Shaping a nanobody against a Janibacter DUF3052 protein

The target is a DUF3052 domain-containing protein from Janibacter: MTGESTEQGDDIARDAVAKLGFTKEQIVQEYGWDDDVDEALRLAIEDVVGDPIEDESYTGVVDAVILWWRDGDGDLTDALVDTLGTLAEGSSIVLLTPRPGQPEEVDPSEVDEAATTAGLHTSGNVMCSEHWVATRLAARKGVA

The starting nanobody, numbered sequentially like the target: EVQLVESGGGLVQAGGSLRLSCVASGIDFDLDAMAWYRQPPGNERDWVATIVGPDIRYADSVKGRFTVSRDNAKNTLYLQMNSLEPEDTATYYCWDIEESIWGQGTLVTVSS

Computed backbone of the complex, before any changes:
């Protein structure tokens, strides 16, 4: 039996940012923000990249996108496609969904199906907080 | 590759108990972030319980009756189900959150 952690949210966010591969000087754009997002994760990302996260109105090229998406937010495939417009070729999307047991949990098979339809593949999940799981999505390698 | 195999399901009378097992096999397996789901006949899959490190959470419908545990030496996740009711009838699945893989499921039938 392990002891409990009282700073679990901050530790999880720092670990998640490292596992998600954010690096200094990246431009990151955010979709699907609402008051339920993980602010500790957002701040940890901004600390690593060195700039504020851009909102949906940003029209420049970005190095990464984070997409907050809950069951009930509509069509996940369409949401993923919408994020591709500003994303540099070969860059990645970090999809954030409520973890198992949270309200608005997303069926894990729906994520894989939507990613495939959008021309992406998943490369594992990262536990981001008590509420959120991050799925890394990337364009498939040029194998036709 | 990592595979998950559930077992321990069967027919039990209301008020009874069952213990489900989810055995993981494969190189570099880790039971740190796991969940139990269930799918009642003809219905959507429902979340039952999650274990992430020391944090264990349960659906309200099973809280106090079901207990999740793991035995890392045996690469096995357990679901102890007590005080079973007919509404607990379902196929039970384990899911590895970080690897995003499911087991094949094990059927639990609770008769009145």
């Amino acid at each position: 039996m392990t002891g409990e952690s009282t700073e679990q949210g901050d530790d999880i966010a720092r670990d998640a940012v490292a596992k998600l591969g954010f690096t200094k000087e990246q431009i990151v754009q955010e979709y699907g923000w609402d008051d339920d997002v993980d602010e500790a994760l957002r701040l940890a990302i901004e600390d690593v990249v060195g700039d504020p996260i851009e909102d949906e109105s940003y029209t420049g090229v970005v190095d990464a996108v984070i997409l907050w998406w809950r069951d009930g937010d509509g069509d996940l495939t369409d949401a993923l496609v919408d994020t591709l417009g500003t994303l540099a070729e070969g860059s990645s999307i970090v999809l954030l969904t409520p973890r198992p047991g949270q309200p608005e949990e997303v069926d894990p098979s729906e994520v894989d199906e939507a990613a495939t339809t959008a021309g992406l593949h998943t490369s594992g999940n990262v536990m981001c907080s008590e509420h959120w799981v991050a799925t890394r999505l990337a364009a498939r390698k040029g194998v036709a | 590759e990592v595979q998950l195999v559930e077992s321990g399901g069967g027919l039990v009378q209301a008020g009874g108990s069952l213990r489900l097992s989810c055995v993981a096999s494969g190189i570099d397996f880790d039971l740190d972030a796991m969940a139990w789901y269930r799918q009642p006949p003809g219905n959507e899959r429902d979340w039952v319980a999650t274990i992430v490190g020391p944090d264990i959470r349960y659906a309200d419908s099973v809280k106090g009756r079901f207990t999740v545990s793991r035995d890392n030496a045996k690469n096995t996740l357990y679901l102890q189900m007590n005080s079973l009711e007919p509404e607990d009838t379902a196929t039970y699945y384990c899911w590895d959150i970080e690897e995003s893989i499911w087991g094949q499921g094990t059927l639990v039938t609770v008769s009145s």

All structures and outcomes here are computed rather than measured, and real binding may differ.

Is predicted binding worse or better with S100N, in the binder's CDR3 loop, where serine grazes target N125? Better, and this mutant becomes the working design. Asparagine lightly touches target D112 and T122 as well as N125, so its longer amide probably suits this polar patch.

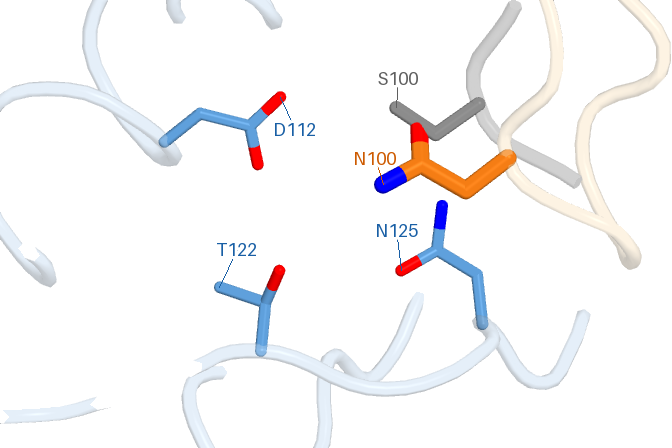
S100N beside target D112, T122 and N125, with the old side chain gray, the new one orange and target residues blue. The close-ups each come from a single predicted structure, whose polar contacts are dashed; some don't hold up in repeat predictions, and the text doesn't count them.

R57Y replaces a CDR2 arginine that forms a salt bridge with target E130 but lies near the like-charged target R99. Is the prediction a stronger binder, a weaker binder, or no change? Much weaker, with no reliable pose. In these surroundings, the salt bridge may be an anchor worth the nearby repulsion.

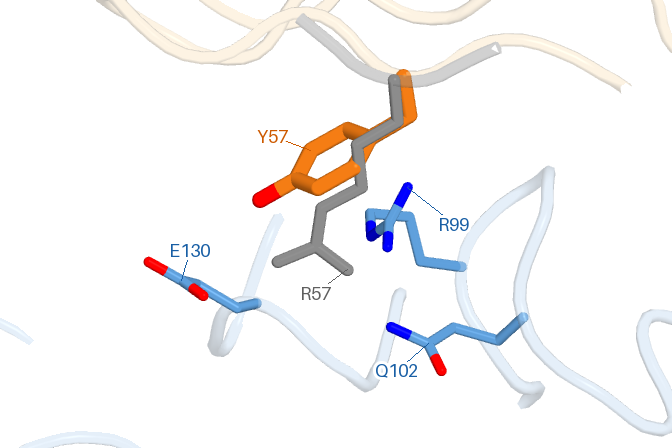
R57Y with target R99, Q102 and E130.

E98T alters a CDR3 residue that rests against target M127 and hydrogen-bonds to target N125, backbone to backbone. Would you expect it to be affinity-enhancing, affinity-reducing, or neutral? Affinity-reducing, in the prediction. The backbone bond survives but the M127 contact goes, perhaps because threonine is too short to reach.

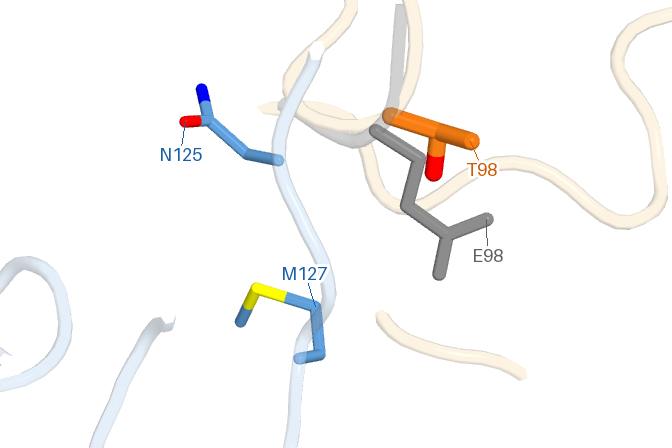
E98T with target N125 and M127.

Next door, binder I97 lies against target M127 and makes a backbone hydrogen bond to target N125. Is modelled binding worse or better with I97L? Worse. Leucine keeps both interactions and adds target P100 and V133, so the contacts do not explain the loss.

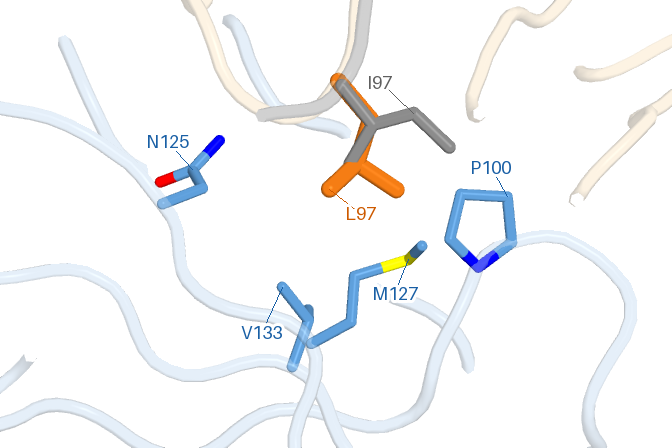
I97L with target P100, N125, M127 and V133.

Now take A33R, T50S, W95N and N100V together. In CDR1, A33 meets target M127; in CDR2, T50 skims target R99 and P100. In CDR3, W95 covers target P100 and P108, and N100 brushes its polar patch. Stronger, weaker, or unchanged? A much weaker predicted binder, with no dependable placement. Removing an aromatic ring from the prolines could be costly, but no substitution can be blamed separately.

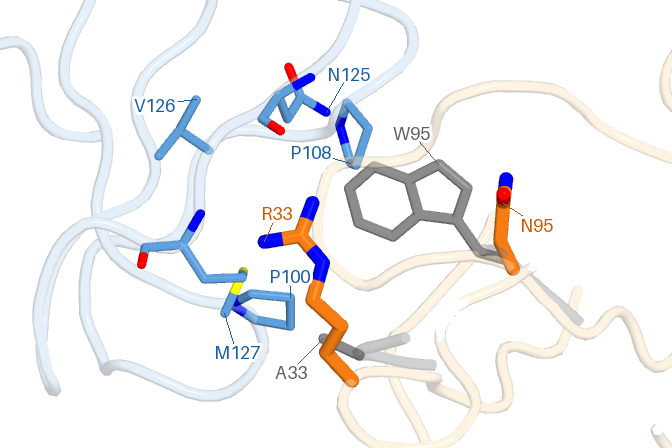
A33R and W95N overlaid on the working design's pose, with target P100, P108 and M127.

How would you classify N100L, which replaces the binder's amide beside target D112, T122 and N125? Strongly affinity-reducing in the model, which cannot settle on a pose. Leucine is about asparagine's size but cannot hydrogen-bond through its side chain, suggesting that polarity matters here.

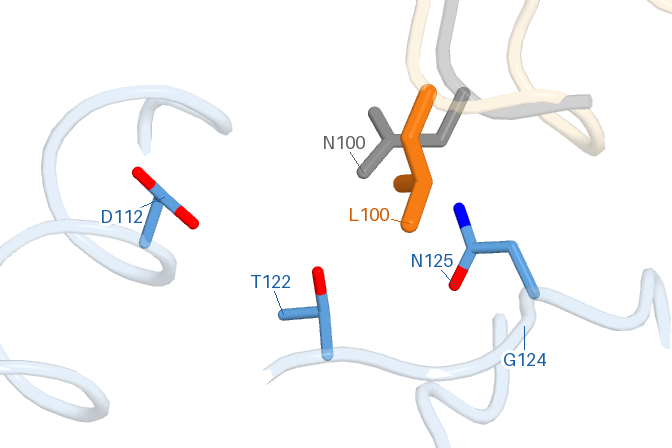
N100L with target D112, T122, G124 and N125.

Consider V52S, I97G, E98R and N100K. Binder V52, in CDR2, grazes target R99 and M127; I97 and E98 hold target N125 and M127; N100 borders the polar patch. Is predicted binding worse or better? Far worse, and the pose is uncertain. A flexible glycine and two positive charges might unsettle CDR3, though their effects are entangled.

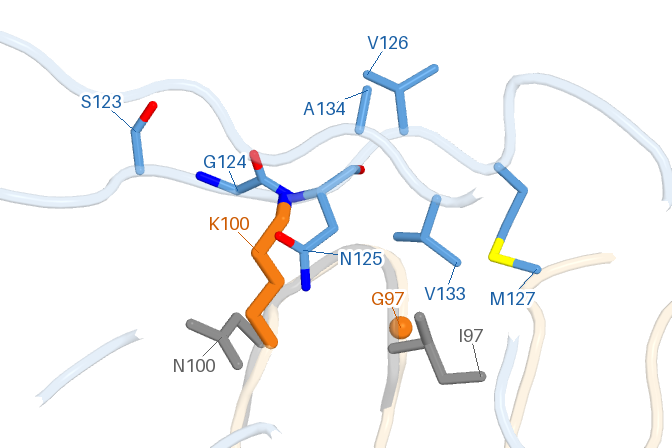
N100K and I97G overlaid on the working design's pose, with target G124, N125, M127 and V133.

Into which bin does I97Y go, stronger, weaker or no change, given that the binder's isoleucine bonds to target N125 and leans on M127? It is predicted to bind much more weakly, without a convincing pose. The space may be too tight for an aromatic ring.

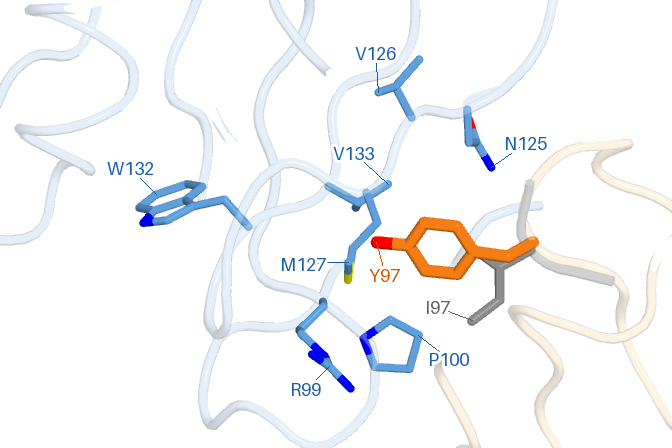
I97Y with target P100, N125, M127 and V133.

Binder E98 pairs with the backbone of target N125 and touches M127. Is E98N enhancing, reducing, or neutral? Sharply affinity-reducing, by prediction, with no trustworthy pose. Asparagine might favor a different backbone shape, but the contacts leave it unclear why it fares so much worse than threonine.

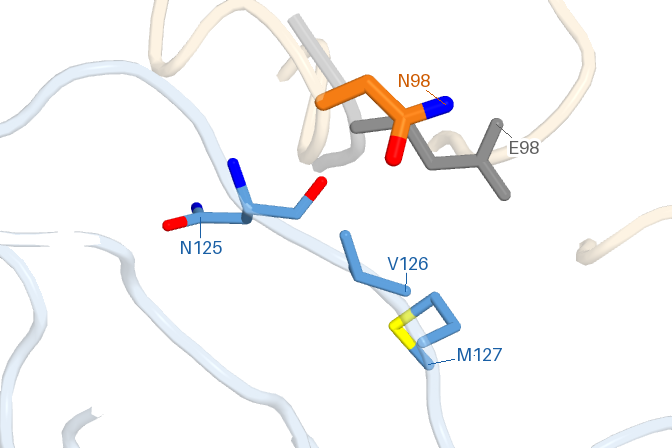
E98N with target N125, V126 and M127.

Another mutant combines A33G, T50S, D55Y and I97S. Binder A33 and I97 both contact target M127, with I97 also bonded to N125, while T50 and CDR2's D55 lightly touch target R99. Worse or better? Far worse in the model, with no clear docking position. Trimming two nonpolar contacts with the methionine is one plausible cause among several.

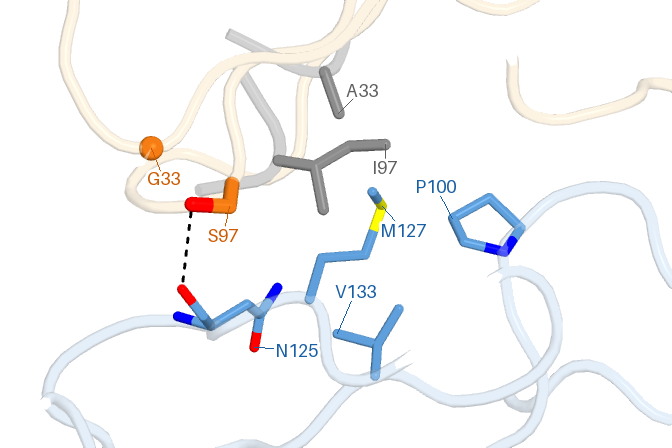
I97S and A33G with target P100, N125, M127 and V133.

Where would you sort A33G, D55Q, R57W and I97L together? Again binder A33 and I97 meet target M127 and D55 skims target R99, while R57 bridges to target E130. This is a weaker predicted binder. G33 and Q55 make no lasting contact, and W57 lies against target R99. L97 keeps the backbone bond and touches target N125, V126 and V133. Losing the M127 contacts and the salt bridge may outweigh these gains.

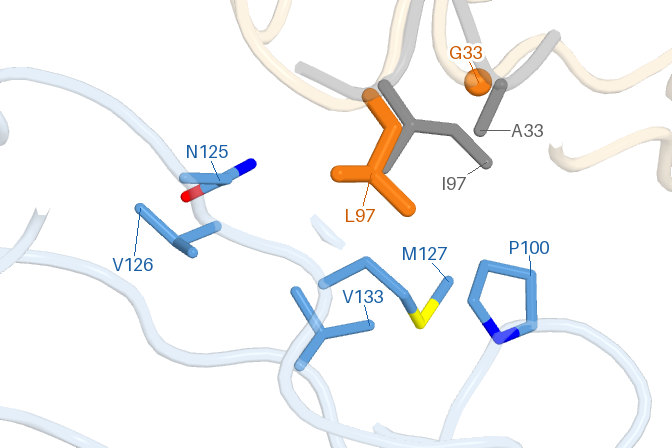
I97L and A33G with target P100, N125, V126, M127 and V133.

V52D puts a negative charge where the binder's valine only brushes target R99 and M127. Enhancing, reducing, or neutral? Affinity-enhancing, as computed, and it joins S100N in the working design. Aspartate forms a salt bridge with target R99, the likely source of the gain.

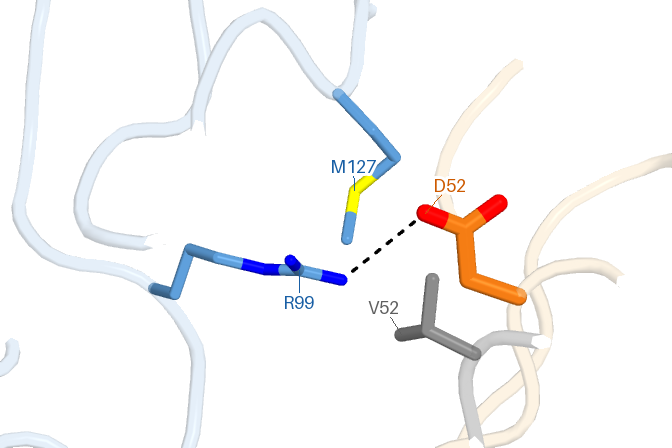
V52D with target R99 and M127.

With D52 in place, is predicted binding worse or better with I97L, the isoleucine still holding target N125 and M127? Worse. Leucine keeps the backbone bond and nestles among target P100, N125, M127 and V133. However, binder framework residue E44 now sits near target D107 and E110, and repulsion among these acids may contribute.

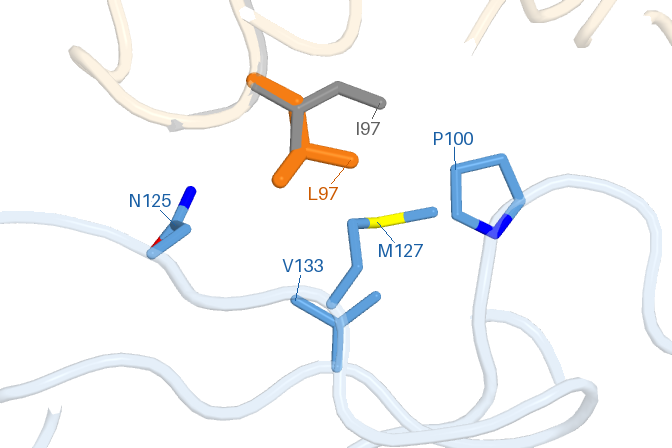
I97L with target P100, N125, M127 and V133.

Try sorting A33L, I97N, E98W and N100T as a group. Binder A33 and I97 flank target M127, I97 and E98 bond to target N125, and N100 now hydrogen-bonds to target D112 and T122. Stronger, weaker, or no change? Much weaker, the model suggests, and it finds no firm pose. Disturbing both nonpolar packing and hydrogen bonding may be too much, though the causes cannot be separated.

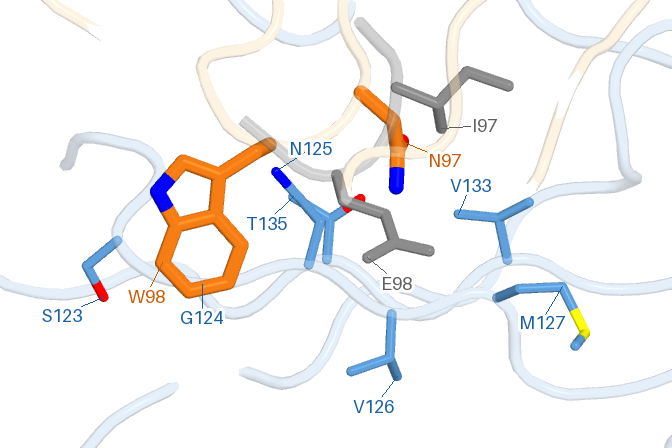
I97N and E98W with target G124, N125, M127 and V133.

D55K reverses the charge of a binder residue in slight contact with target R99. How would you classify it? About neutral for predicted affinity, and it is not kept. Lysine just reaches target E130 while binder R57 loses its salt bridge there, so one positive group may simply be standing in for another.

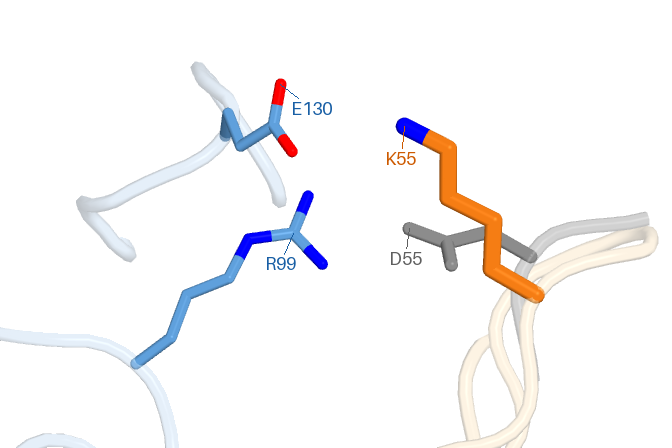
D55K with target R99 and E130.

What about D55E, R57G, I97V and E98P? Binder D55 grazes target R99, R57 pairs with target E130, I97 touches target M127, and both I97 and E98 bond to target N125. Is modelled binding worse or better? Far worse, with no credible pose. Glycine cannot form the salt bridge and proline lacks a backbone NH, either of which could matter.

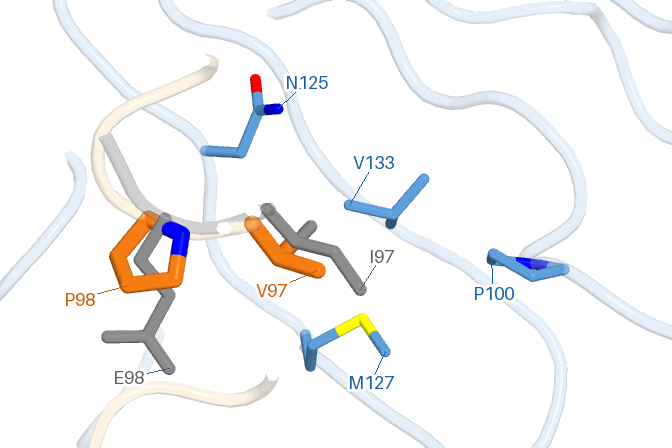
I97V and E98P with target P100, N125, M127 and V133.

Now sort T50L, D52W, D55K and E98T. Binder T50 skims target P100, D52 bridges to target R99, D55 brushes that same arginine, and E98 pairs with the backbone of target N125. Stronger, weaker, or no change? A stronger predicted binder, and all four enter the working design. W52 spreads over target I12, M127 and S129, L50 meets target R99 and M127, and K55 lies against target E130. T98 keeps the backbone bond, and binder I97 now also packs against N125. Broader nonpolar coverage plausibly repays the lost salt bridge and might make up for threonine's shortness, but the credit belongs to the group.

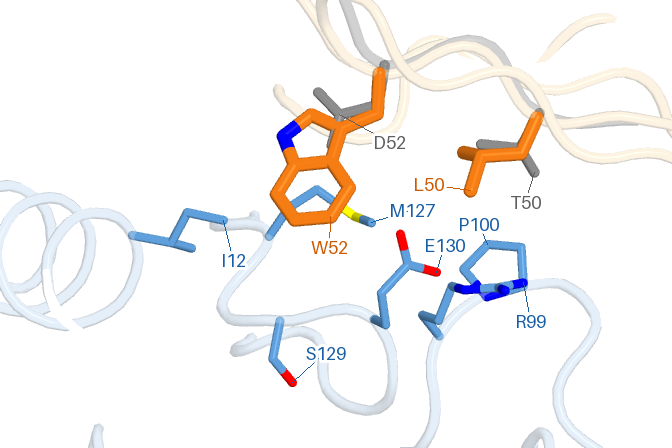
D52W and T50L with target I12, R99, M127 and S129.

Take F29I, L31D, R57Y and I97L. In CDR1, F29 and L31 have no steady contact with the target; R57 bridges to target E130 near R99, and I97 holds target N125 and M127. Enhancing, reducing, or neutral? Affinity-enhancing in the prediction, and all four are kept. I29 and D31 also lack steady contacts, while L97 adds target P100 and V133. Y57 rests against target R99 and E130 and hydrogen-bonds to E130. Binder K55 gains a salt bridge to E130, and L50 loses its R99 contact. Why should R57Y and I97L, each harmful alone earlier, appear in an improvement? Perhaps lysine takes over the charge pairing and the reshaped CDR2 accommodates leucine, but neither substitution is isolated here.

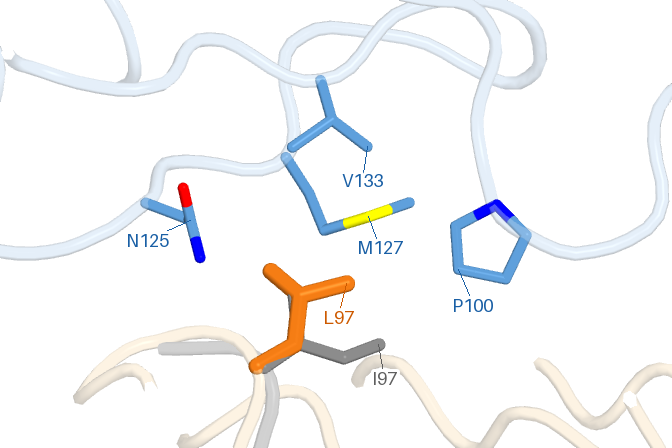
I97L with target P100, N125, M127 and V133.

That mutant is the best overall, predicted to bind far better than the start and with a confidently modelled interface: EVQLVESGGGLVQAGGSLRLSCVASGIDIDDDAMAWYRQPPGNERDWVALIWGPKIYYADSVKGRFTVSRDNAKNTLYLQMNSLEPEDTATYYCWDLTENIWGQGTLVTVSS

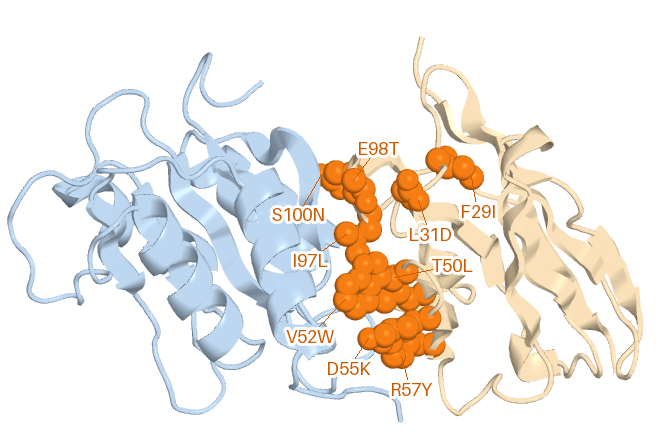
The final complex, with the target pale blue, the binder pale orange and side chains that differ from the start as orange spheres.

So what does this target want? The predictions favor CDR3 backbone hydrogen bonds from binder positions 97 and 98 to target N125, with an aliphatic side chain at 97 and asparagine at 100 for target D112 and T122. They favor nonpolar cover on target M127, supplied by binder A33, W52 and L97, although aspartate at 52 offers an alternative through target R99. Target E130 appears to want a positive partner, either R57 or K55 supported by Y57. The best design also retains binder W47 against target P100 and G101, W95 and W102 against target P108, and Y37 bonded to target E105, though none is tested alone.

The predictions argue against tyrosine at binder position 97, asparagine at 98, leucine at 100, and removing R57 with no other partner for target E130. Leucine at 97 and threonine at 98 are favored only in combination with other changes, so judge each substitution alongside its neighbors.